# Designing a minibinder for a DUF1857 protein

The target is a DUF1857 domain-containing protein from Aquaspirillaceae.

Target sequence: MYFEHVIQVNDLSKPLLAVIPRDTLWRGLLRRAERPQDFLPDLAQGEIIERGDGWFRRVVQMGTLQVHDRVTLHPGQRLQYDTAAGEGYPASRLTVSIEEPETDALFVRFVYQSELPEQTPADGEVDYIAYLKSAYQQMDIDALVMLRRMVEAGELE

Starting binder sequence: LLTRDDVLKMEVERLPDGRIRYNVTVLAKDLKGKEFPLSFVVKSDDPLTVDEVVRQINSDVLAPQR

Here is the predicted structure of the unmutated complex.
């Protein structure tokens, strides 16, 4: 599976929308990686089990599954999540990048890559992959809504 | 995330081994916003509420990519 989408964070044409600085956006994206439970409180419980220079490893409990990954950091620019293949799921990568085509015009690009097969559903078959992509997109939209709320509440120092 | 409001149908079946099978049909959306029914199976050793079944479905969908 390959799926990519972009979310606008700052809209400079909207004067009532507070501008989030790039370093504040980075801290929010980093917090999502370090504490997934702050963004998905009923679904995720994350623990950092190992740290190095520019990376950390996580265990994230998702219902009955434990997901083990490695998060690689490029501070202020992007995060890369690498998940090794596990029982019942393929290896995967999520790349989360801050894009700034103009000063303070901030966007976040999400790139999902996995070895999950993509097939055009046969006549009368349900397109599970189409639902997965929509669910991932909505999860990322909701995360950026939560990030903005944290900024407004002064929770991203 | 799915909520209980997205549930169109839930059928409950007790299996011979004592587990409970929930056959759930939800109203799902694709990237273009087209709605379609989508079915899931949740098995549990214990009775679950509707919200707990939906949470397990959300976990199963999101866990491979977080």
């Amino acid at each position: 599976m390959y799926f990519e989408h972009v979310i606008q964070v700052n809209d400079l044409s909207k004067p009532l929308l507070a501008v989030i600085p790039r370093d504040t956006l980075w801290r929010g994206l980093l917090r999502r990686a370090e504490r997934p439970q702050d963004f998905l409180p009923d679904l995720a419980q994350g623990e950092i089990i190992e740290r190095g220079d520019g990376w950390f490893r996580r265990v994230v409990q998702m219902g009955t599954l434990q997901v083990h990954d490695r998060v690689t950091l490029h501070p202020g620019q992007r995060l890369q999540y690498d998940t090794a293949a596990g029982e019942g799921y393929p290896a995967s990568r999520l790349t989360v990048s801050i894009e700034e085509p103009e000063t303070d015009a901030l966007f976040v690009r999400f790139v999902y890559q996995s070895e999950l097969p993509e097939q055009t559903p046969a006549d009368g078959e349900v397109d599970y992959i189409a639902y997965l992509k929509s669910a991932y997109q909505q999860m990322d939209i909701d995360a950026l809504v939560m990030l903005r709320r944290m900024v407004e509440a002064g929770e991203l120092e | 995330l799915l909520t209980r409001d997205d549930v169109l149908k839930m059928e409950v079946e007790r299996l011979p081994d004592g587990r409970i099978r929930y056959n759930v049909t939800v109203l799902a959306k694709d990237l273009k916003g087209k709605e379609f029914p989508l079915s899931f199976v949740v098995k549990s050793d214990d009775p679950l509420t509707v919200d707990e079944v939906v949470r397990q479905i959300n976990s199963d969908v999101l866990a491979p990519q977080r």

All structures and binding effects here are computed rather than measured, and they may be mistaken.

## Asp30Gln/Phe36Leu

Asp30Gln/Phe36Leu, in the binder's second and third strands, is predicted to diminish binding sharply relative to the starting design. Originally, Asp30 only grazes target Ala130 and Ser134, while Phe36 rests against target Val126 and Tyr131. The variant cannot be placed reliably on the target. Losing the aromatic ring may matter, but the two effects cannot be separated.

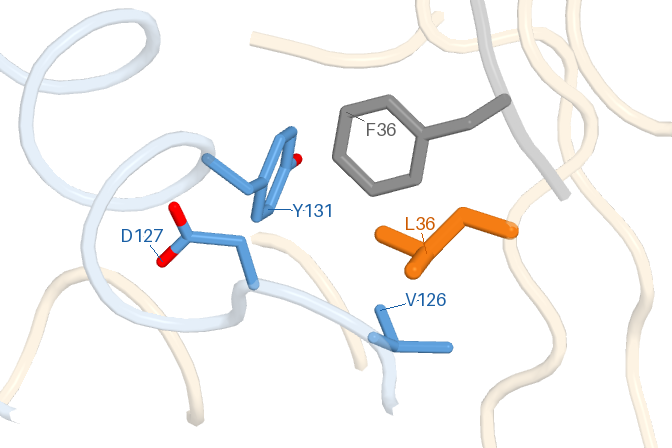
Phe36Leu, laid onto the earlier pose, with the old side chain gray, the new one orange and target Val126, Asp127 and Tyr131 blue. The close-ups each come from a single predicted structure, whose polar contacts are dashed; the discussion ignores those that don't recur across predictions.

## Val61Tyr

In the binder's helix, Val61Tyr is predicted to diminish binding greatly. Valine lies against target Tyr131, and its backbone hydrogen-bonds to target Tyr136. No dependable binding mode emerges with tyrosine, whose ring may be too large for the space.

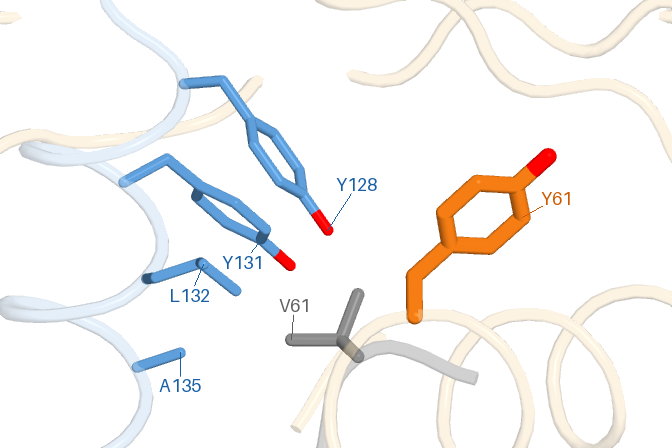
Val61Tyr among target Tyr128, Tyr131, Leu132 and Ala135.

## Phe36Trp

A steep fall in predicted binding follows Phe36Trp. Phenylalanine offers a flat, nonpolar face to target Val126 and Tyr131. The tryptophan variant has no clear placement, suggesting that aromatic character alone is insufficient and that ring size or shape matters.

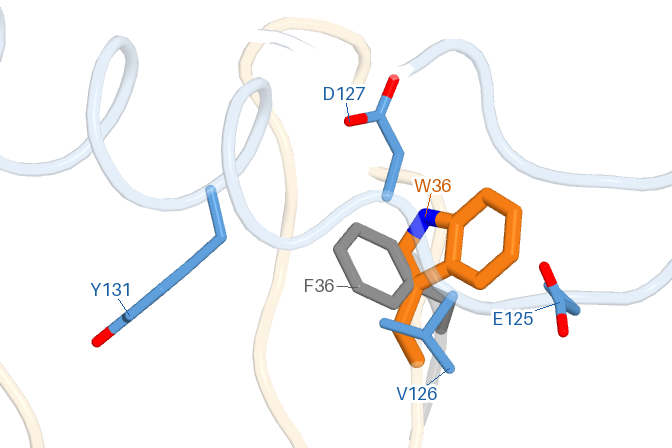
Phe36Trp beside target Glu125, Val126, Asp127 and Tyr131.

## Ser59Asp/Val61Pro

Together, the helix mutations Ser59Asp/Val61Pro are predicted to diminish binding severely. Ser59 only skims target Leu43, Met62 and Gly63, whereas Val61 engages target Tyr131 and Tyr136. The new contacts are uncertain. Proline could distort the helix, and aspartate could bring charge to a nonpolar patch, but neither is tested alone.

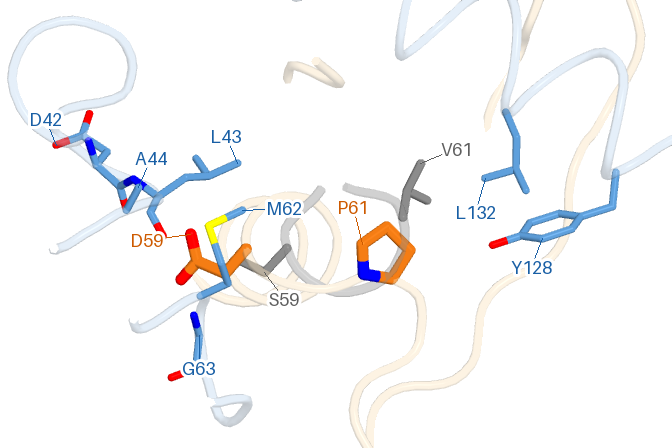
Ser59Asp/Val61Pro, laid onto the earlier pose, near target Leu43, Met62, Gly63, Tyr128 and Leu132.

## Leu2Asp/Ala28Lys

Predicted binding drops heavily with Leu2Asp/Ala28Lys. Leu2, in the binder's opening loop, and Ala28, in its second strand, both touch target Tyr131. With charges at both positions, no convincing complex forms in the model, perhaps because this ring favors nonpolar neighbors. Either mutation could be responsible.

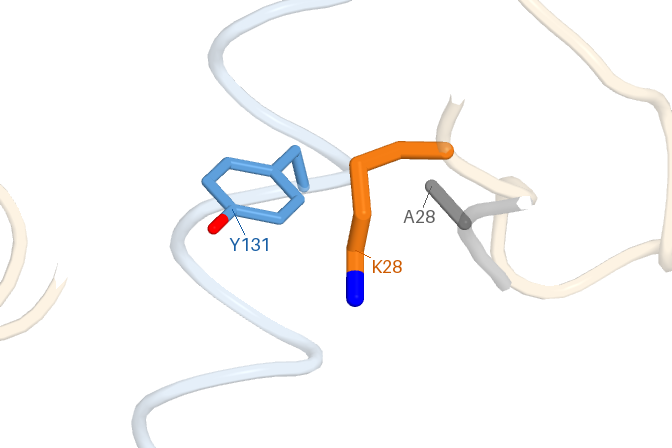
Ala28Lys next to target Tyr131.

## Leu62Gln

Leu62Gln, at the end of the binder's helix, is predicted to diminish binding. Leucine nestles against target Ala135, Tyr136 and Met139, while glutamine retains only Met139. A polar amide appears to cover this hydrophobic surface less well than a branched hydrocarbon. The starting sequence remains the best design so far.

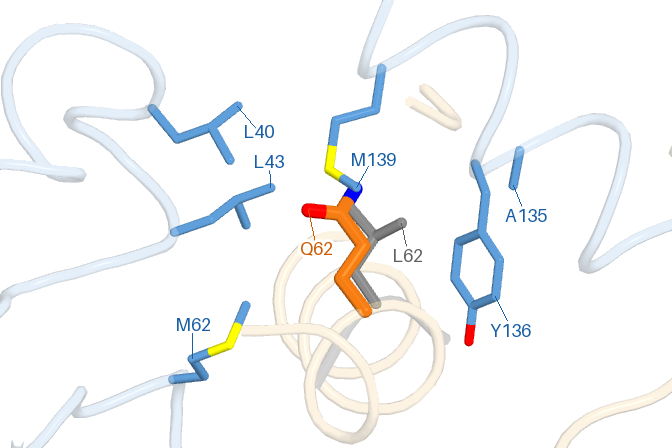
Leu62Gln with target Leu40, Leu43, Met62, Ala135, Tyr136 and Met139.

## Ser59Ile

The helix mutation Ser59Ile is predicted to boost binding. Where serine scarcely reaches the target, isoleucine settles against its Leu43 and Met62. Burying this nonpolar surface plausibly outweighs the loosened contact between binder Ala63 and target Leu65. Ser59Ile is carried forward.

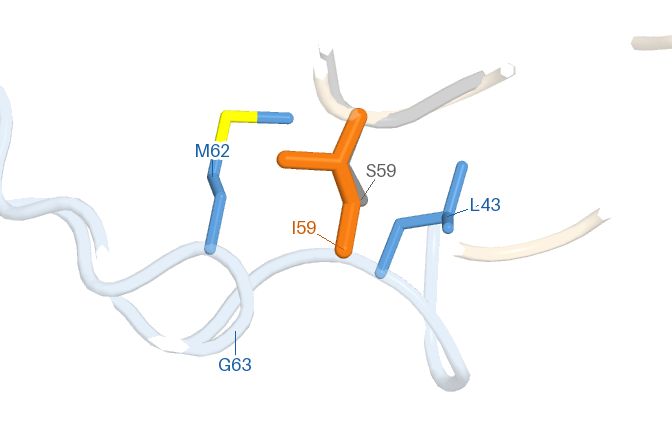
Ser59Ile beside target Leu43, Met62 and Gly63.

## Leu31Phe

Added to the Ile59 design, the loop mutation Leu31Phe is predicted to diminish binding strongly. Leucine fits among target Phe3, Lys133, Ser134 and Gln137, but phenylalanine keeps only the last two. Both side chains are hydrophobic, so the likely difficulty is the shape of the rigid ring.

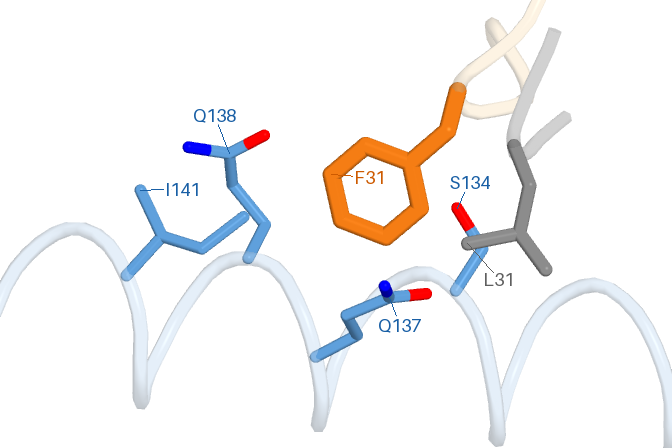
Leu31Phe, with the old binder laid onto the new pose, near target Ser134, Gln137, Gln138 and Ile141.

## Ala63Val/Pro64Gly

In the binder's C-terminal tail, Ala63Val/Pro64Gly is predicted to boost binding. Ala63 only brushes target Met62 and Leu65, whereas Val63 meets target Leu65 and takes over the Tyr89 contact from Pro64. Gly64 itself makes little contact. Nearby, binder Leu62 gains packing against target Met62 and a backbone hydrogen bond to Tyr136, and binder Gln65 reaches target Gly88.

Added nonpolar bulk, a freer backbone or both could explain the gain. The two mutations join Ser59Ile in the best design so far.

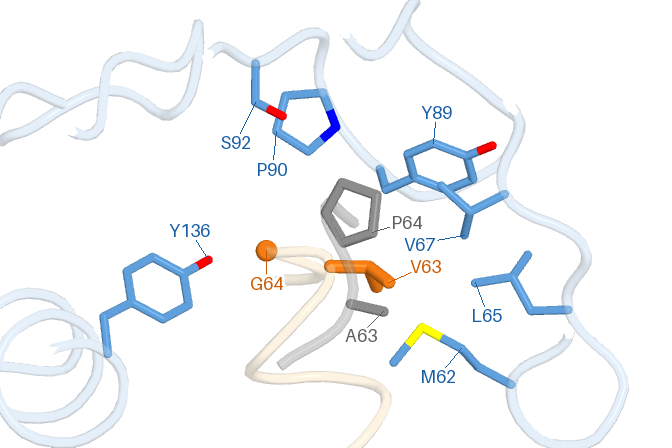
Ala63Val/Pro64Gly among target Met62, Leu65, Tyr89, Pro90 and Tyr136.

## Ala28Arg

Ala28Arg is predicted to diminish binding by a wide margin. Alanine's methyl group sits against target Tyr131, and the arginine variant finds no well-defined position. Like the earlier pair containing Ala28Lys, this suggests that a long, charged side chain fits poorly here.

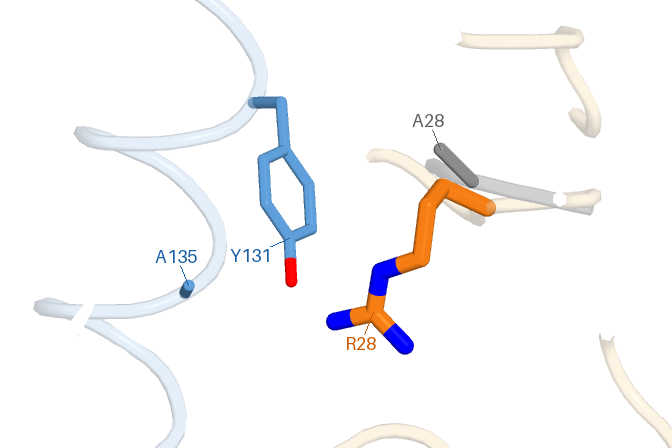
Ala28Arg near target Tyr131 and Ala135.

## Arg66Val

At the binder's C-terminus, Arg66Val is predicted to boost binding greatly. Arginine leans on target Tyr128 in the best design so far. Valine instead lies against target Leu40 and Met62, and its backbone hydrogen-bonds to target Arg58. A compact, uncharged residue probably suits this site, which combines nonpolar surface with a positive charge.

Neighboring contacts change too. Binder Gly64 gains a backbone hydrogen bond to target Thr83, while binder Gln65 hydrogen-bonds to target Ser92 and touches Tyr112. In exchange, binder Val61 and Leu62 lose their backbone bonds to target Tyr136, and Leu62 leaves target Met62. Arg66Val is kept.

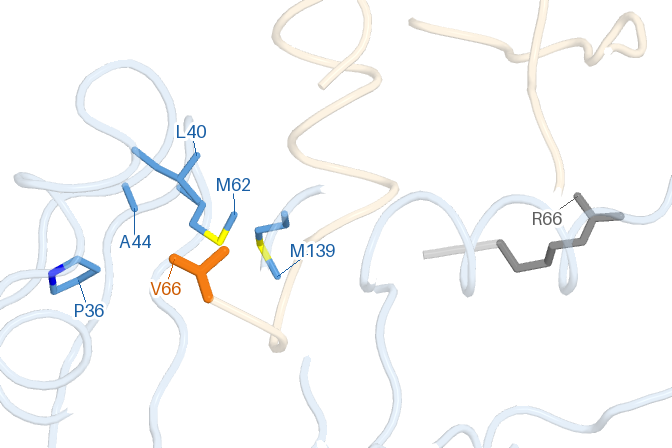
Arg66Val, with the old binder laid onto the new pose, among target Pro36, Leu40, Ala44, Met62 and Met139.

## Leu38Tyr

Compared with the Val66 design, Leu38Tyr in the third strand is predicted to diminish binding. Leucine spans target Val126, Tyr128 and Tyr131. Tyrosine keeps the first two but loses Tyr131, as does binder Leu2. The larger side chain may disturb the cluster around that target ring.

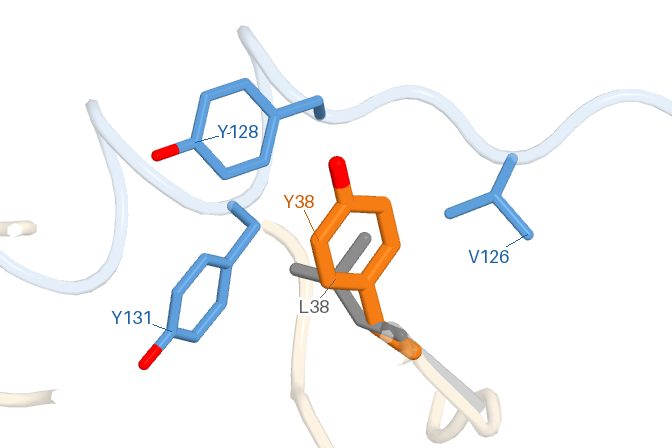
Leu38Tyr beside target Val126, Tyr128 and Tyr131.

## Gln65Met

Predicted binding is essentially unchanged by the tail mutation Gln65Met. Methionine preserves the contacts with target Tyr112 and Tyr136 and touches Ser92 without glutamine's hydrogen bond. A new bond from the binder's Gly64 backbone to target Ser92 may compensate. Gln65 stays.

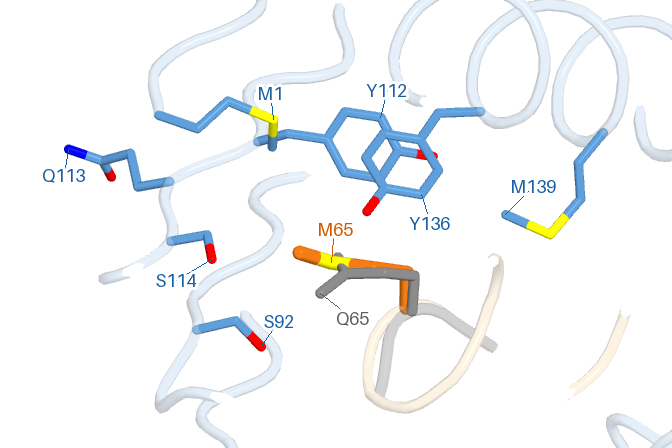
Gln65Met near target Ser92, Tyr112, Tyr136 and Met139.

## Leu38Phe

Leu38Phe is predicted to diminish binding. Like tyrosine, phenylalanine holds target Val126 and Tyr128 but gives up Tyr131. Binder Leu2 again loses target Tyr131, and binder Phe40 loses target Tyr128. Since both aromatics fall short, ring bulk is a likelier cause than tyrosine's hydroxyl.

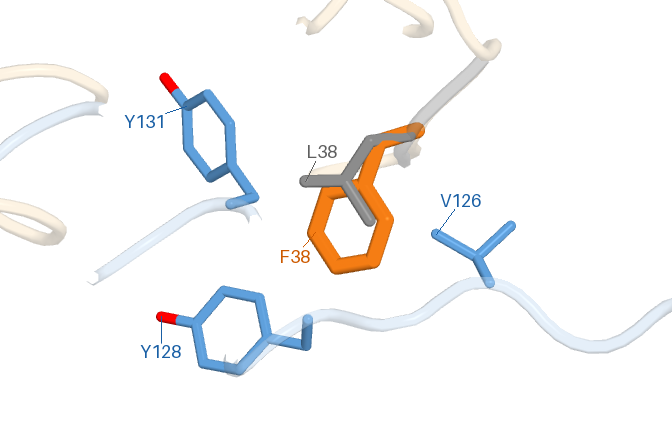
Leu38Phe with target Val126, Tyr128 and Tyr131.

## Leu31Met

Leu31Met leaves predicted binding about level. Methionine reproduces leucine's contacts with target Phe3, Lys133, Ser134 and Gln137, presumably because its flexible chain adapts where phenylalanine cannot. Leu31 is retained.

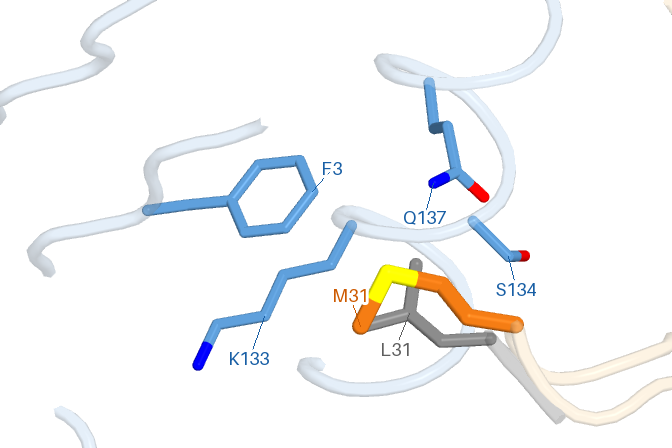
Leu31Met among target Phe3, Lys133, Ser134 and Gln137.

## Gly64Leu

In the tail, Gly64Leu is predicted to diminish binding sharply. Glycine's backbone bond to target Thr83 disappears, and leucine merely brushes target Pro90 and Tyr136. Binder Gln65 loses its bond to target Ser92, and binder Val66 leaves target Leu40. Contacts regained by binder Ile59, Val61 and Val63 apparently cannot compensate. The bulky side chain may force the tail onto a less favorable path.

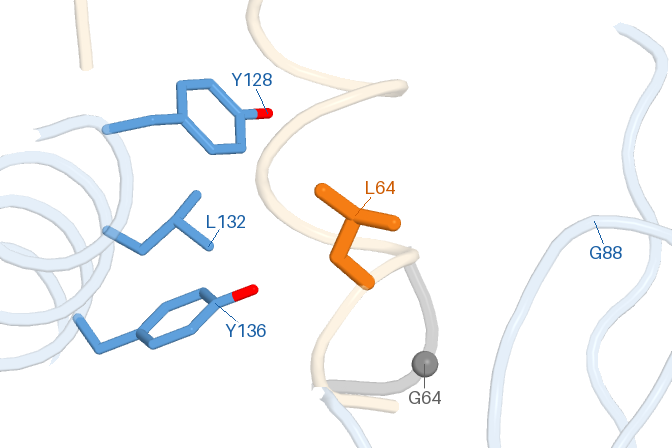
Gly64Leu, with the old binder laid onto the new pose, near target Gly88, Tyr128, Leu132 and Tyr136.

## The resulting design

The best design overall carries Ser59Ile/Ala63Val/Pro64Gly/Arg66Val. Together these mutations are predicted to boost binding greatly over the start, and the interface is modelled with confidence.

Final binder sequence: LLTRDDVLKMEVERLPDGRIRYNVTVLAKDLKGKEFPLSFVVKSDDPLTVDEVVRQINIDVLVGQV

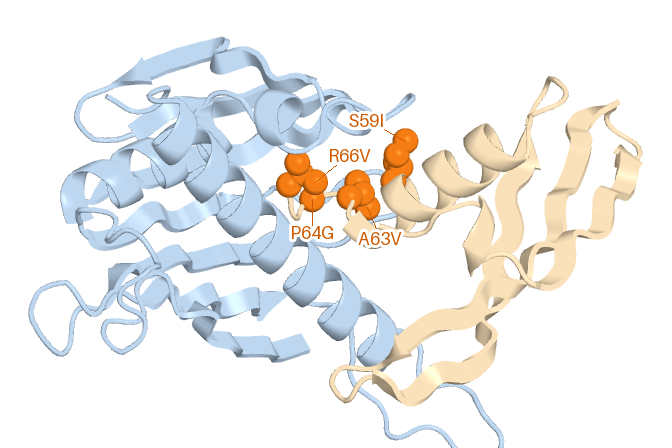
The whole final complex, with the target pale blue, the binder pale orange and side chains that differ from the start as orange spheres.

## What this target wants from a binder

The predictions favor a closely fitted nonpolar cluster around target Tyr131, supplied by binder Leu2, Ala28, Phe36, Leu38, Phe40 and Val61. Size appears important: alanine at 28, phenylalanine at 36 and branched aliphatic residues at 38 and 61 fare best among those tried. Along the same target helix, binder position 31 accepts leucine or methionine, and position 62 prefers leucine to polar glutamine.

The predicted gains lie in the binder's helix and tail. They favor isoleucine at 59 against target Met62, valine at 63 paired with glycine at 64, and valine at 66 against target Leu40 and Met62. Position 65 takes glutamine or methionine beside target Tyr112 and Tyr136.

The predictions argue against new or larger rings at binder positions 31, 36, 38 and 61, arginine at 28 or 66, and leucine at 64. Aspartate at 2 or 59, lysine at 28, glutamine at 30, leucine at 36 and proline at 61 are suspect only as members of unfavorable pairs.